Researcher: Which surface of the bacterial killer suppression protein HigA does this antibody Fv cover?

The target: MDVNFKSKKLKKVCESMKELQKNFGRQCARKIARRLEVLVSADNLEHVPHTPPERCHQLTQDKDELFAVDVEKQWRIIFIPDHNPIPRKKDGGIDKEKITSIVITDICEDYHR

The starting design: VH: QVQLVQSGAEVKKPGSSVKVSCKASGYTFTNYDIHWVRQAPGQGLEWMGWININNGRTQYNEKFKGRVTITADKSTSTAYMELSSLRSEDTAVYYCARRNNGFQYWGQGTTVTVSS VL: DIQMTQSPSSLSASVGDRVTITCKASQNYYFSPAWYQQKPGKAPKSLISSDGRLASGVPSRFSGSGSGTDFTLTISSLQPEDFATYFCQQRLFTPYTFGQGTKVEIK

Computed backbone of the complex, before any changes:
């Protein structure tokens, strides 16, 4: 998929392994890099694994167009489809096969639990 | 079968503009971004920018800032690249490309020659 | 911006030879680059995606490897149809950038 970043700051942090390690530590940085590679290499959002280790999922079923992939236990990459309108199936669910562009909005700990 | 068919070759004078078209077929046009890449004679490939067909959002290589405009017409499934203030160094083959895990689909190229 | 530098700029080889082409990123580019083949007068053709997967119809003699800043395209046994120019590309961070190309010629 085409992968963009919400801000120049986030893009700069992800732009090199050195910056990733500085912000997240060595092991987390390697996992972030692997997840970014999966997102870039997937043809569409349906092809991003919903199984471990990625566990791609929508953050809420009824409101948000936000998606996450797991990095490690508490850390996730948060992104949105970069489509307007967002492609939907007849039942109103997001049509992941038609999502080919995303914006990464955050790389954060899951402290909302 | 996915196809990208570009407009024909153009000869332009310095200071003028060129607008190259790229007509897509064989897929849902709004589902994929269109990228523009150029290649000067005997040179490598240079990414110019892209358009998200779905929402119209663009990104440009800053090298071309202010001179390149990428647009699309959803009704005709056609993307456009316009390069203004042409210089002799803008002489190149201009390609449109669609991404699918790499740039797997390319137009045939449009030769633009900038000469006095 | 991430710059991609290829080496060599050209090489001569015989059918059956093992050919390696290198691509170096200007900073630790932890993705494998995409690789393209281009024949004269033709648009580039995708060979290898950044996940190392071969594009449809590309023979298994093509492979990509490397990490950090240094990446390699390998052709394990060169065939007559492989004489072309090869480009690497980084495509995670805009502006997307290509290597300057490596021309593979018949010896």
């Amino acid at each position: 998929m085409d992968v963009n970043f919400k801000s120049k700051k986030l893009k700069k942090v992800c732009e090199s392994m050195k910056e990733l390690q500085k912000n997240f530590g060595r092991q987390c940085a390697r996992k972030i890099a692997r997840r970014l590679e999966v997102l870039v290499s997937a043809d569409n959002l349906e092809h991003v694994p919903h199984t471990p280790p990625e566990r791609c999922h929508q953050l809420t079923q009824d409101k948000d167009e936000l998606f996450a992939v797991d990095v490690e236990k508490q850390w996730r990459i948060i992104f949105i489809p970069d489509h307007n309108p967002i492609p939907r199936k007849k039942d109103g669910g997001i049509d992941k096969e038609k999502i080919t562009s995303i914006v990464i909005t955050d790389i954060c700990e899951d402290y909302h639990r | 079968q996915v196809q990208l068919v570009q407009s024909g070759a153009e000869v332009k004078k310095p200071g003028s503009s060129v607008k190259v078209s790229c007509k897509a077929s064989g897929y849902t046009f709004t589902n994929y971004d269109i990228h523009w890449v150029r290649q000067a004679p005997g040179q490598g490939l240079e990414w110019m920018g892209w358009i998200n067909i779905n929402n119209g959002r663009t990104q440009y290589n800053e090298k071309f800032k202010g001179r390149v405009t990428i647009t699309a017409d959803k009704s005709t499934s056609t993307a456009y690249m316009e390069l203004s203030s042409l210089r002799s160094e803008d002489t190149a083959v201009y390609y449109c490309a669609r991404r699918n895990n790499g740039f797997q689909y390319w137009g045939q190229g449009t030769t633009v020659t900038v000469s006095s | 911006d991430i710059q991609m530098t290829q080496s060599p700029s050209s090489l001569s080889a015989s059918v059956g030879d093992r050919v390696t082409i290198t691509c170096k990123a200007s900073q630790n580019y932890y993705f494998s680059p995409a690789w393209y083949q281009q024949k004269p007068g033709k648009a580039p053709k995708s060979l290898i995606s950044s996940d190392g997967r071969l594009a449809s119809g590309v023979p298994s003699r093509f492979s990509g490897s490397g990490s950090g800043t240094d990446f390699t395209l390998t052709i394990s046994s060169l065939q007559p149809e492989d004489f072309a120019t090869y480009f690497c590309q980084q495509r995670l961070f805009t502006p997307y950038t290509f290597g300057q190309g490596t021309k593979v010629e018949i010896k």

Modeller: VL lies across a helical face, while VH covers the N-terminal strand and nearby loops. Every structure and binding effect here is a computed prediction, not a measurement. Numbering is sequential along each chain, and residues without VH or VL are the target's.

Researcher: VL R91, in CDR-L3, only grazes V40. Is VL R91A worse at binding than the starting design?

Modeller: Yes, it is predicted to be worse. The variant finds no reliable pose, which so faint a contact doesn't explain.

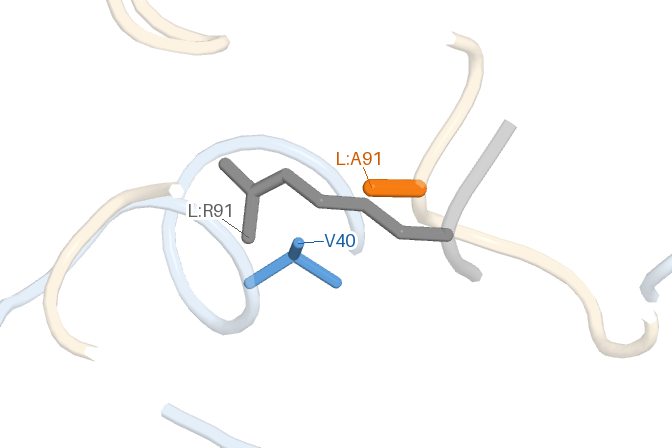
VL R91A near V40, with the old side chain gray, the new one orange and the target blue. Only one of the repeated predictions is pictured each time, with dashes for its possible hydrogen bonds; the text follows the consensus of the predictions, so the two can differ.

Researcher: VL N28, in CDR-L1, brushes E15, S16 and M17. How does VL N28M change binding?

Modeller: It sharply erodes predicted binding. No placement is dependable, so the cause is unclear.

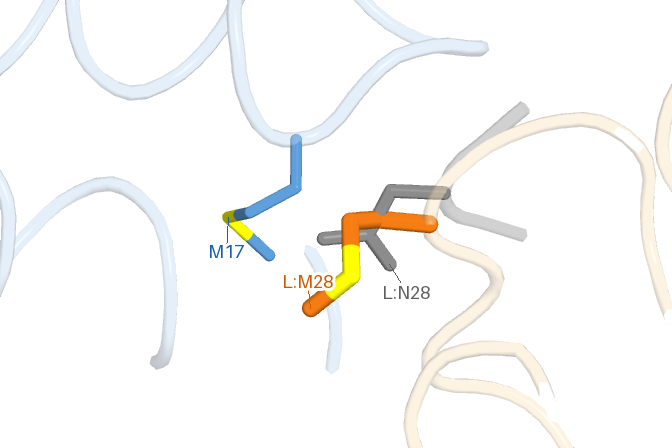
VL N28M beside M17.

Researcher: VH D33, in CDR-H1, sits against D2, while VH N54, in CDR-H2, touches H83 and N84 and hydrogen-bonds to the N84 backbone. Would you expect VH D33V + N54S to help?

Modeller: Yes, it should help greatly, and this becomes the parent sequence. Valine rests on D2, and serine keeps H83 and the backbone bond. Removing repulsion between two aspartates plausibly helps, though this variant can't divide the credit.

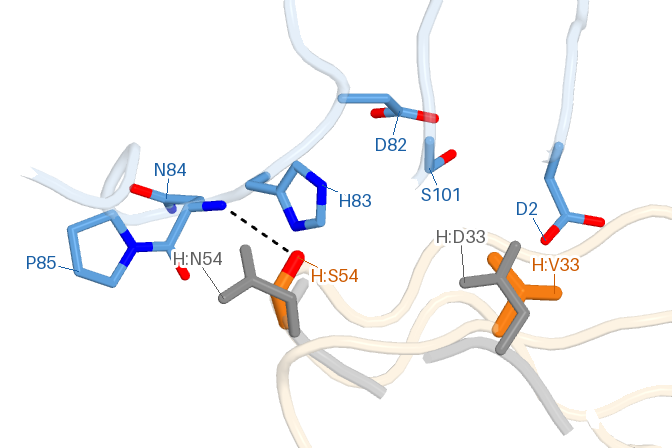
VH D33V + N54S with D2, H83 and N84.

Researcher: VH S54 holds that loop, and VL N28 now rests on M17. Does VH S54Y + VL N28T do anything to binding?

Modeller: Yes, the prediction weakens greatly, and no convincing pose emerges. Either change could be responsible.

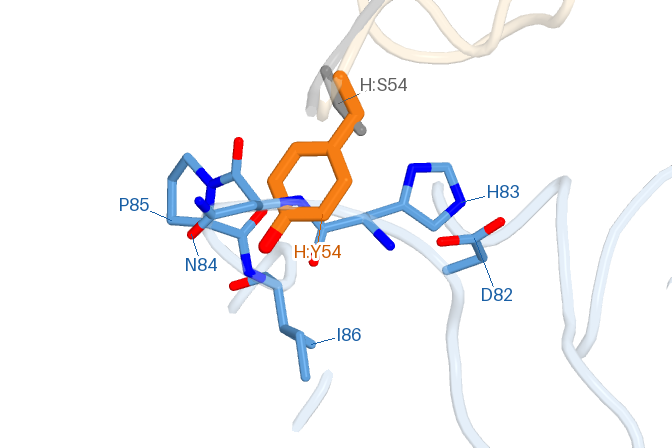
VH S54Y near H83 and N84, overlaid on the parent's pose.

Researcher: VH Q59 skims N4. VL Y30 bonds to the C14 backbone and lies against S16, M17, L20 and A33. Does VH Q59Y + VL Y30W compromise binding?

Modeller: Yes, in the prediction it does. VH Y59 makes no lasting contact, and VL W30 touches M17, A33 and L36 without the backbone bond. Losing the tyrosine hydroxyl may matter.

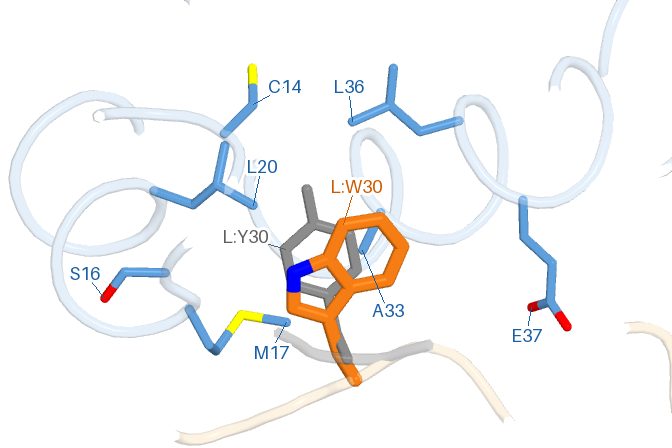
VL Y30W among C14, M17, A33 and L36.

Researcher: VH Y32 leans on T100, and VL N28 on M17. Is VH Y32M + VL N28H worse than the parent sequence?

Modeller: Yes, it is modelled as worse. Methionine lets go of T100 and histidine hardly reaches M17, so thinner packing on both chains may be the cost.

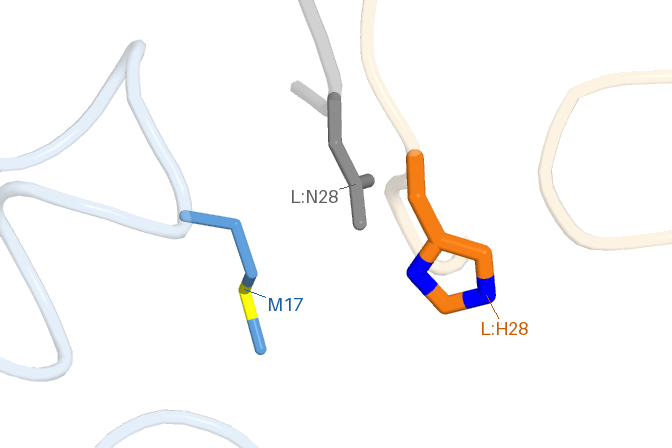
VL N28H beside M17.

Researcher: VL D51, in CDR-L2, touches S41. What does VL D51F do to binding?

Modeller: It boosts predicted binding and joins the parent sequence. The ring lies along R34, E37, V38 and S41, and VL S32 gains hydrogen bonds to E37. It probably helps both to cover more helix and to remove a negative charge near E37.

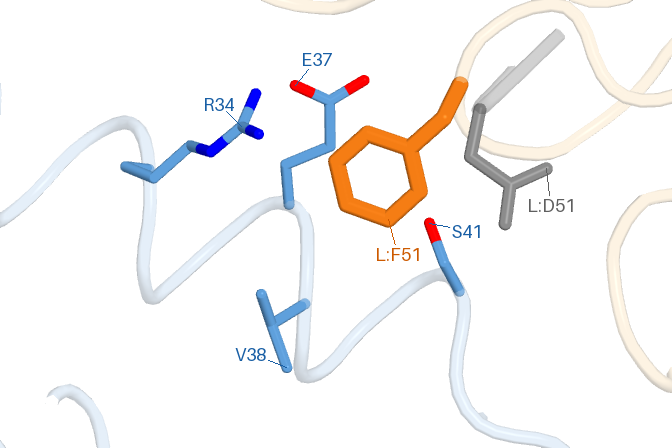
VL D51F with R34, E37, V38 and S41.

Researcher: VH S54 holds H83 and N84, and VH R57 forms a salt bridge with D82. Should VH S54T + R57T help engage the target?

Modeller: No, it should hinder engagement. VH T54 keeps the backbone bond, but VH T57 scarcely reaches D82. The lost charge pair is one likely cause.

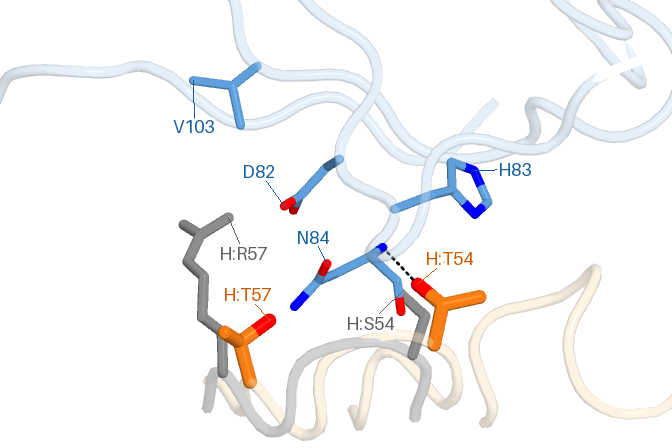
VH S54T + R57T with D82, H83 and N84.

Researcher: Does VH S54N, restoring asparagine against H83 and the N84 backbone, affect binding at all?

Modeller: Yes, it greatly weakens predicted binding. Both contacts survive and VH N101 slips off S41, which hardly explains so large a drop. It does suggest that serine contributed to the earlier paired gain.

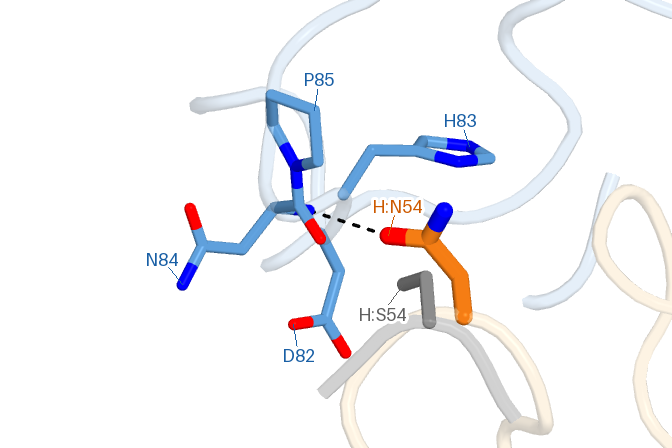
VH S54N beside H83 and N84.

Researcher: VL S50 touches S41, and VL T94 hydrogen-bonds to K11 through both backbone and side chain. Does VL S50Y + T94W compromise binding?

Modeller: Yes, the model says it does. Tyrosine still touches S41, while tryptophan merely rests against K11. Giving up both hydrogen bonds may be the reason.

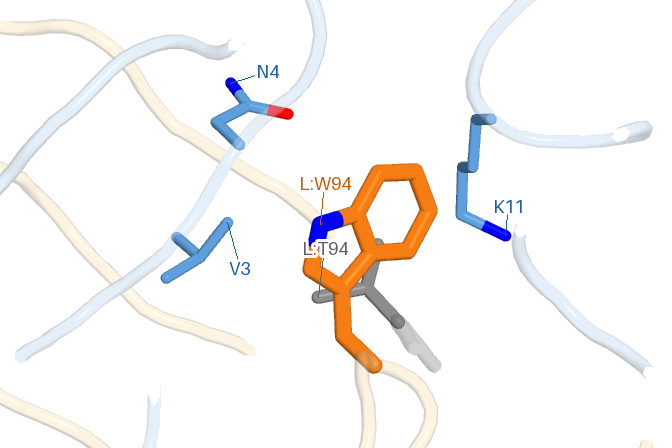
VL T94W near V3, N4 and K11.

Researcher: VL R91 now pairs with E37 and bonds to S41, and VL T94 has its two bonds to K11. Is VL R91P + T94I worse?

Modeller: No, they're predicted to be comparable, and the parent sequence stays. Proline meets V40, and isoleucine keeps the backbone bond to K11. The arginine's salt bridge and the threonine's hydroxyl seem dispensable in this combination.

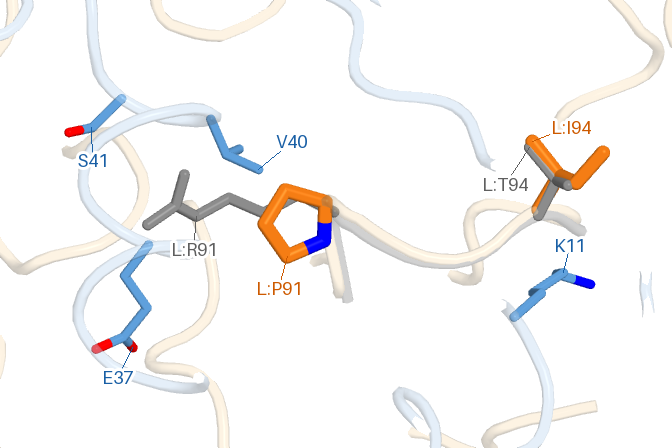
VL R91P + T94I with K11, E37, V40 and S41.

Researcher: The backbone of VH N31 bonds to T100, and VL F93 covers F5, C14 and E15. How does VH N31T + VL F93M change binding?

Modeller: It improves predicted binding, and both changes enter the parent sequence. Threonine keeps the bond and adds K98, methionine adds K11, and VL N28 gains a backbone bond with M17. A flexible methionine may fit this patch better, but neither change is isolated.

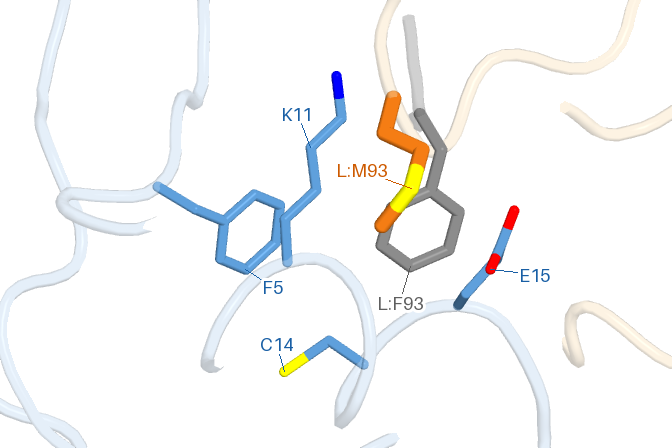
VL F93M with F5, K11, C14 and E15.

Researcher: VH R57 pairs with D82, while VL Y30 bonds to C14 and spreads from there to L36. Would you expect VH R57G + VL Y30I to help?

Modeller: No, I'd expect it to hinder binding. Glycine loses hold of the target, and isoleucine keeps only M17 and A33. The missing salt bridge and ring could both contribute.

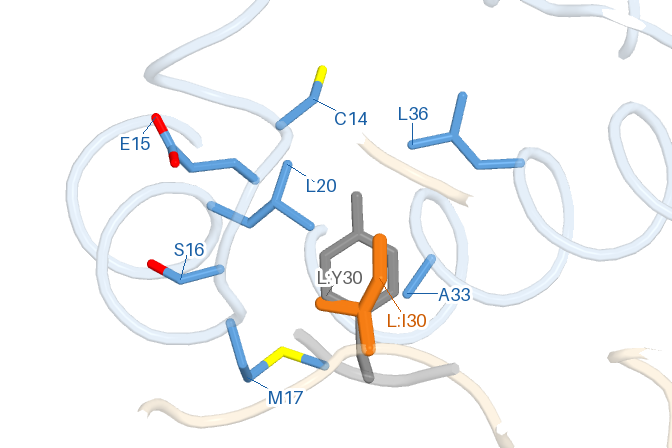
VL Y30I among C14, M17, L20 and A33.

Researcher: VH N52 bonds to the D82 backbone, and VL F31 lies over L36, E37 and V40. Does VH N52K + VL F31H make any difference?

Modeller: Yes, computed binding is far weaker, with no trustworthy pose. Lysine may crowd the loop, or histidine may be too polar for L36 and V40.

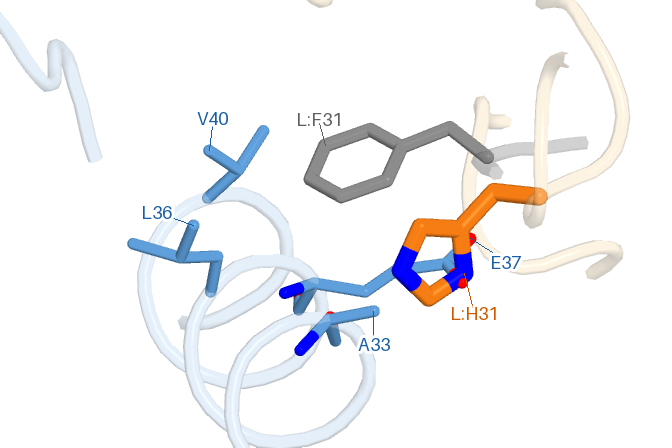
VL F31H near L36, E37 and V40, overlaid on the parent's pose.

Researcher: VH N52 has that backbone bond, and VH N100, in CDR-H3, touches D43. Does VH N52R + N100S compromise binding?

Modeller: Yes, severely, in the prediction. Arginine adds a salt bridge to D82 and a bond to S101, but VH S54 loses its bond to N84 and VH N55 one to D82. VH S100 only brushes the target. The long arginine may disturb its neighbours' bonding.

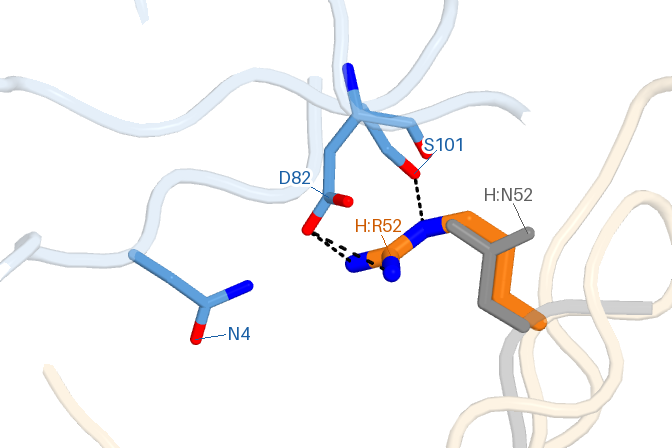
VH N52R with N4, D82 and S101.

Researcher: VH Y32 rests on T100, and VH S54 holds H83 and the N84 backbone. Is VH Y32R + S54E worse than the parent sequence?

Modeller: Yes, it is predicted to be far worse. Arginine pairs with D43 and glutamate bonds to H83, but the bond to N84 goes, and VH T31 leaves K98. Glutamate may also be unwelcome so near D82.

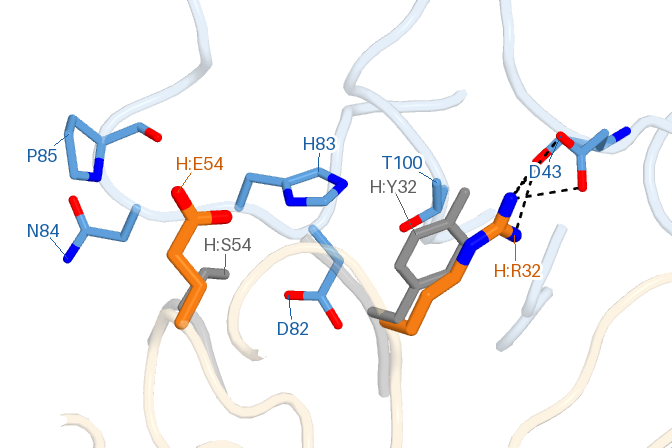
VH Y32R + S54E with D43, H83, N84 and T100.

Researcher: What does VH S54Y alone do, replacing the serine against H83 and N84?

Modeller: It heavily erodes predicted binding. Tyrosine touches H83, N84 and P85, and its backbone partner becomes P85. VH R99, VH N101 and VL N28 all lose bonds, so its bulk may shift the whole Fv.

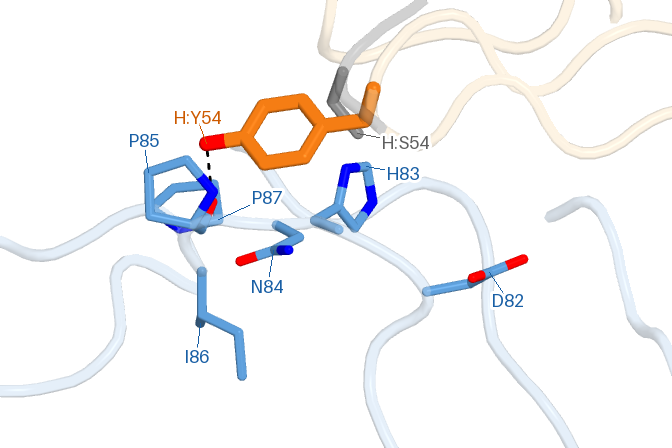
VH S54Y with H83, N84 and P85.

Researcher: VH N101 touches S41 and bonds to its backbone. Would you expect VH N101L to help?

Modeller: No, it should hinder binding. Leucine moves to D43, and VL S32 loses a bond to E37. This spot probably suits a side chain that can donate a hydrogen bond.

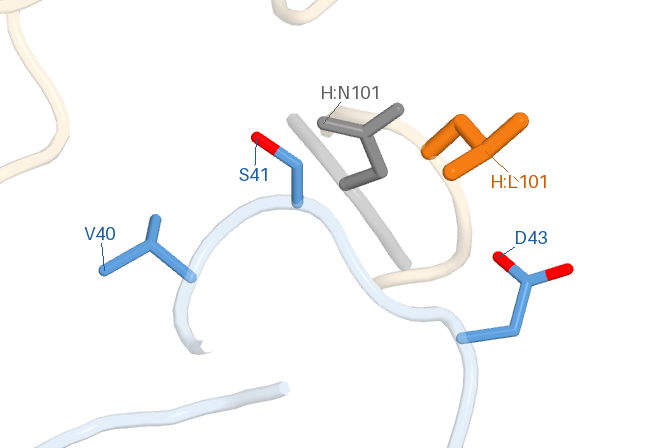
VH N101L with V40, S41 and D43.

Researcher: Which design comes out best overall?

Modeller: The one carrying VH N31T + D33V + N54S and VL D51F + F93M. It is predicted to bind far better than the start, with a confidently modelled interface.

Its sequence: VH: QVQLVQSGAEVKKPGSSVKVSCKASGYTFTTYVIHWVRQAPGQGLEWMGWINISNGRTQYNEKFKGRVTITADKSTSTAYMELSSLRSEDTAVYYCARRNNGFQYWGQGTTVTVSS VL: DIQMTQSPSSLSASVGDRVTITCKASQNYYFSPAWYQQKPGKAPKSLISSFGRLASGVPSRFSGSGSGTDFTLTISSLQPEDFATYFCQQRLMTPYTFGQGTKVEIK

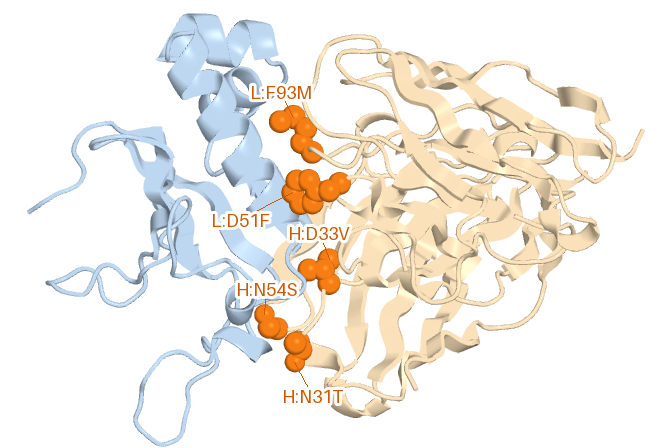
The final complex, target pale blue and binder pale orange, with side chains that differ from the start as orange spheres.

Researcher: So what does this target want from a binder?

Modeller: On the helical face, the predictions favor aromatic rings: VL Y30 between C14 and L36, VL F31 over V40, and VL F51 along E37 to S41. VL M93 covers F5 and C14, and the backbone of VL T94 holds K11.

Around D82 to N84, they favor compact hydrogen-bonding residues, VH N52, VH N55 and above all VH S54, with VH R57 supplying the positive charge. Elsewhere they favor neutral VH V33 against D2, VH T31 and VH Y32 at T100, and polar VH N101 at S41. Several of these preferences rest on paired changes.

They argue against acids facing D2 or E37, anything larger than serine at VH 54, long basic side chains at VH 52, and replacing VL N28. An extra salt bridge is no guarantee of better predicted binding when existing hydrogen bonds are lost alongside it.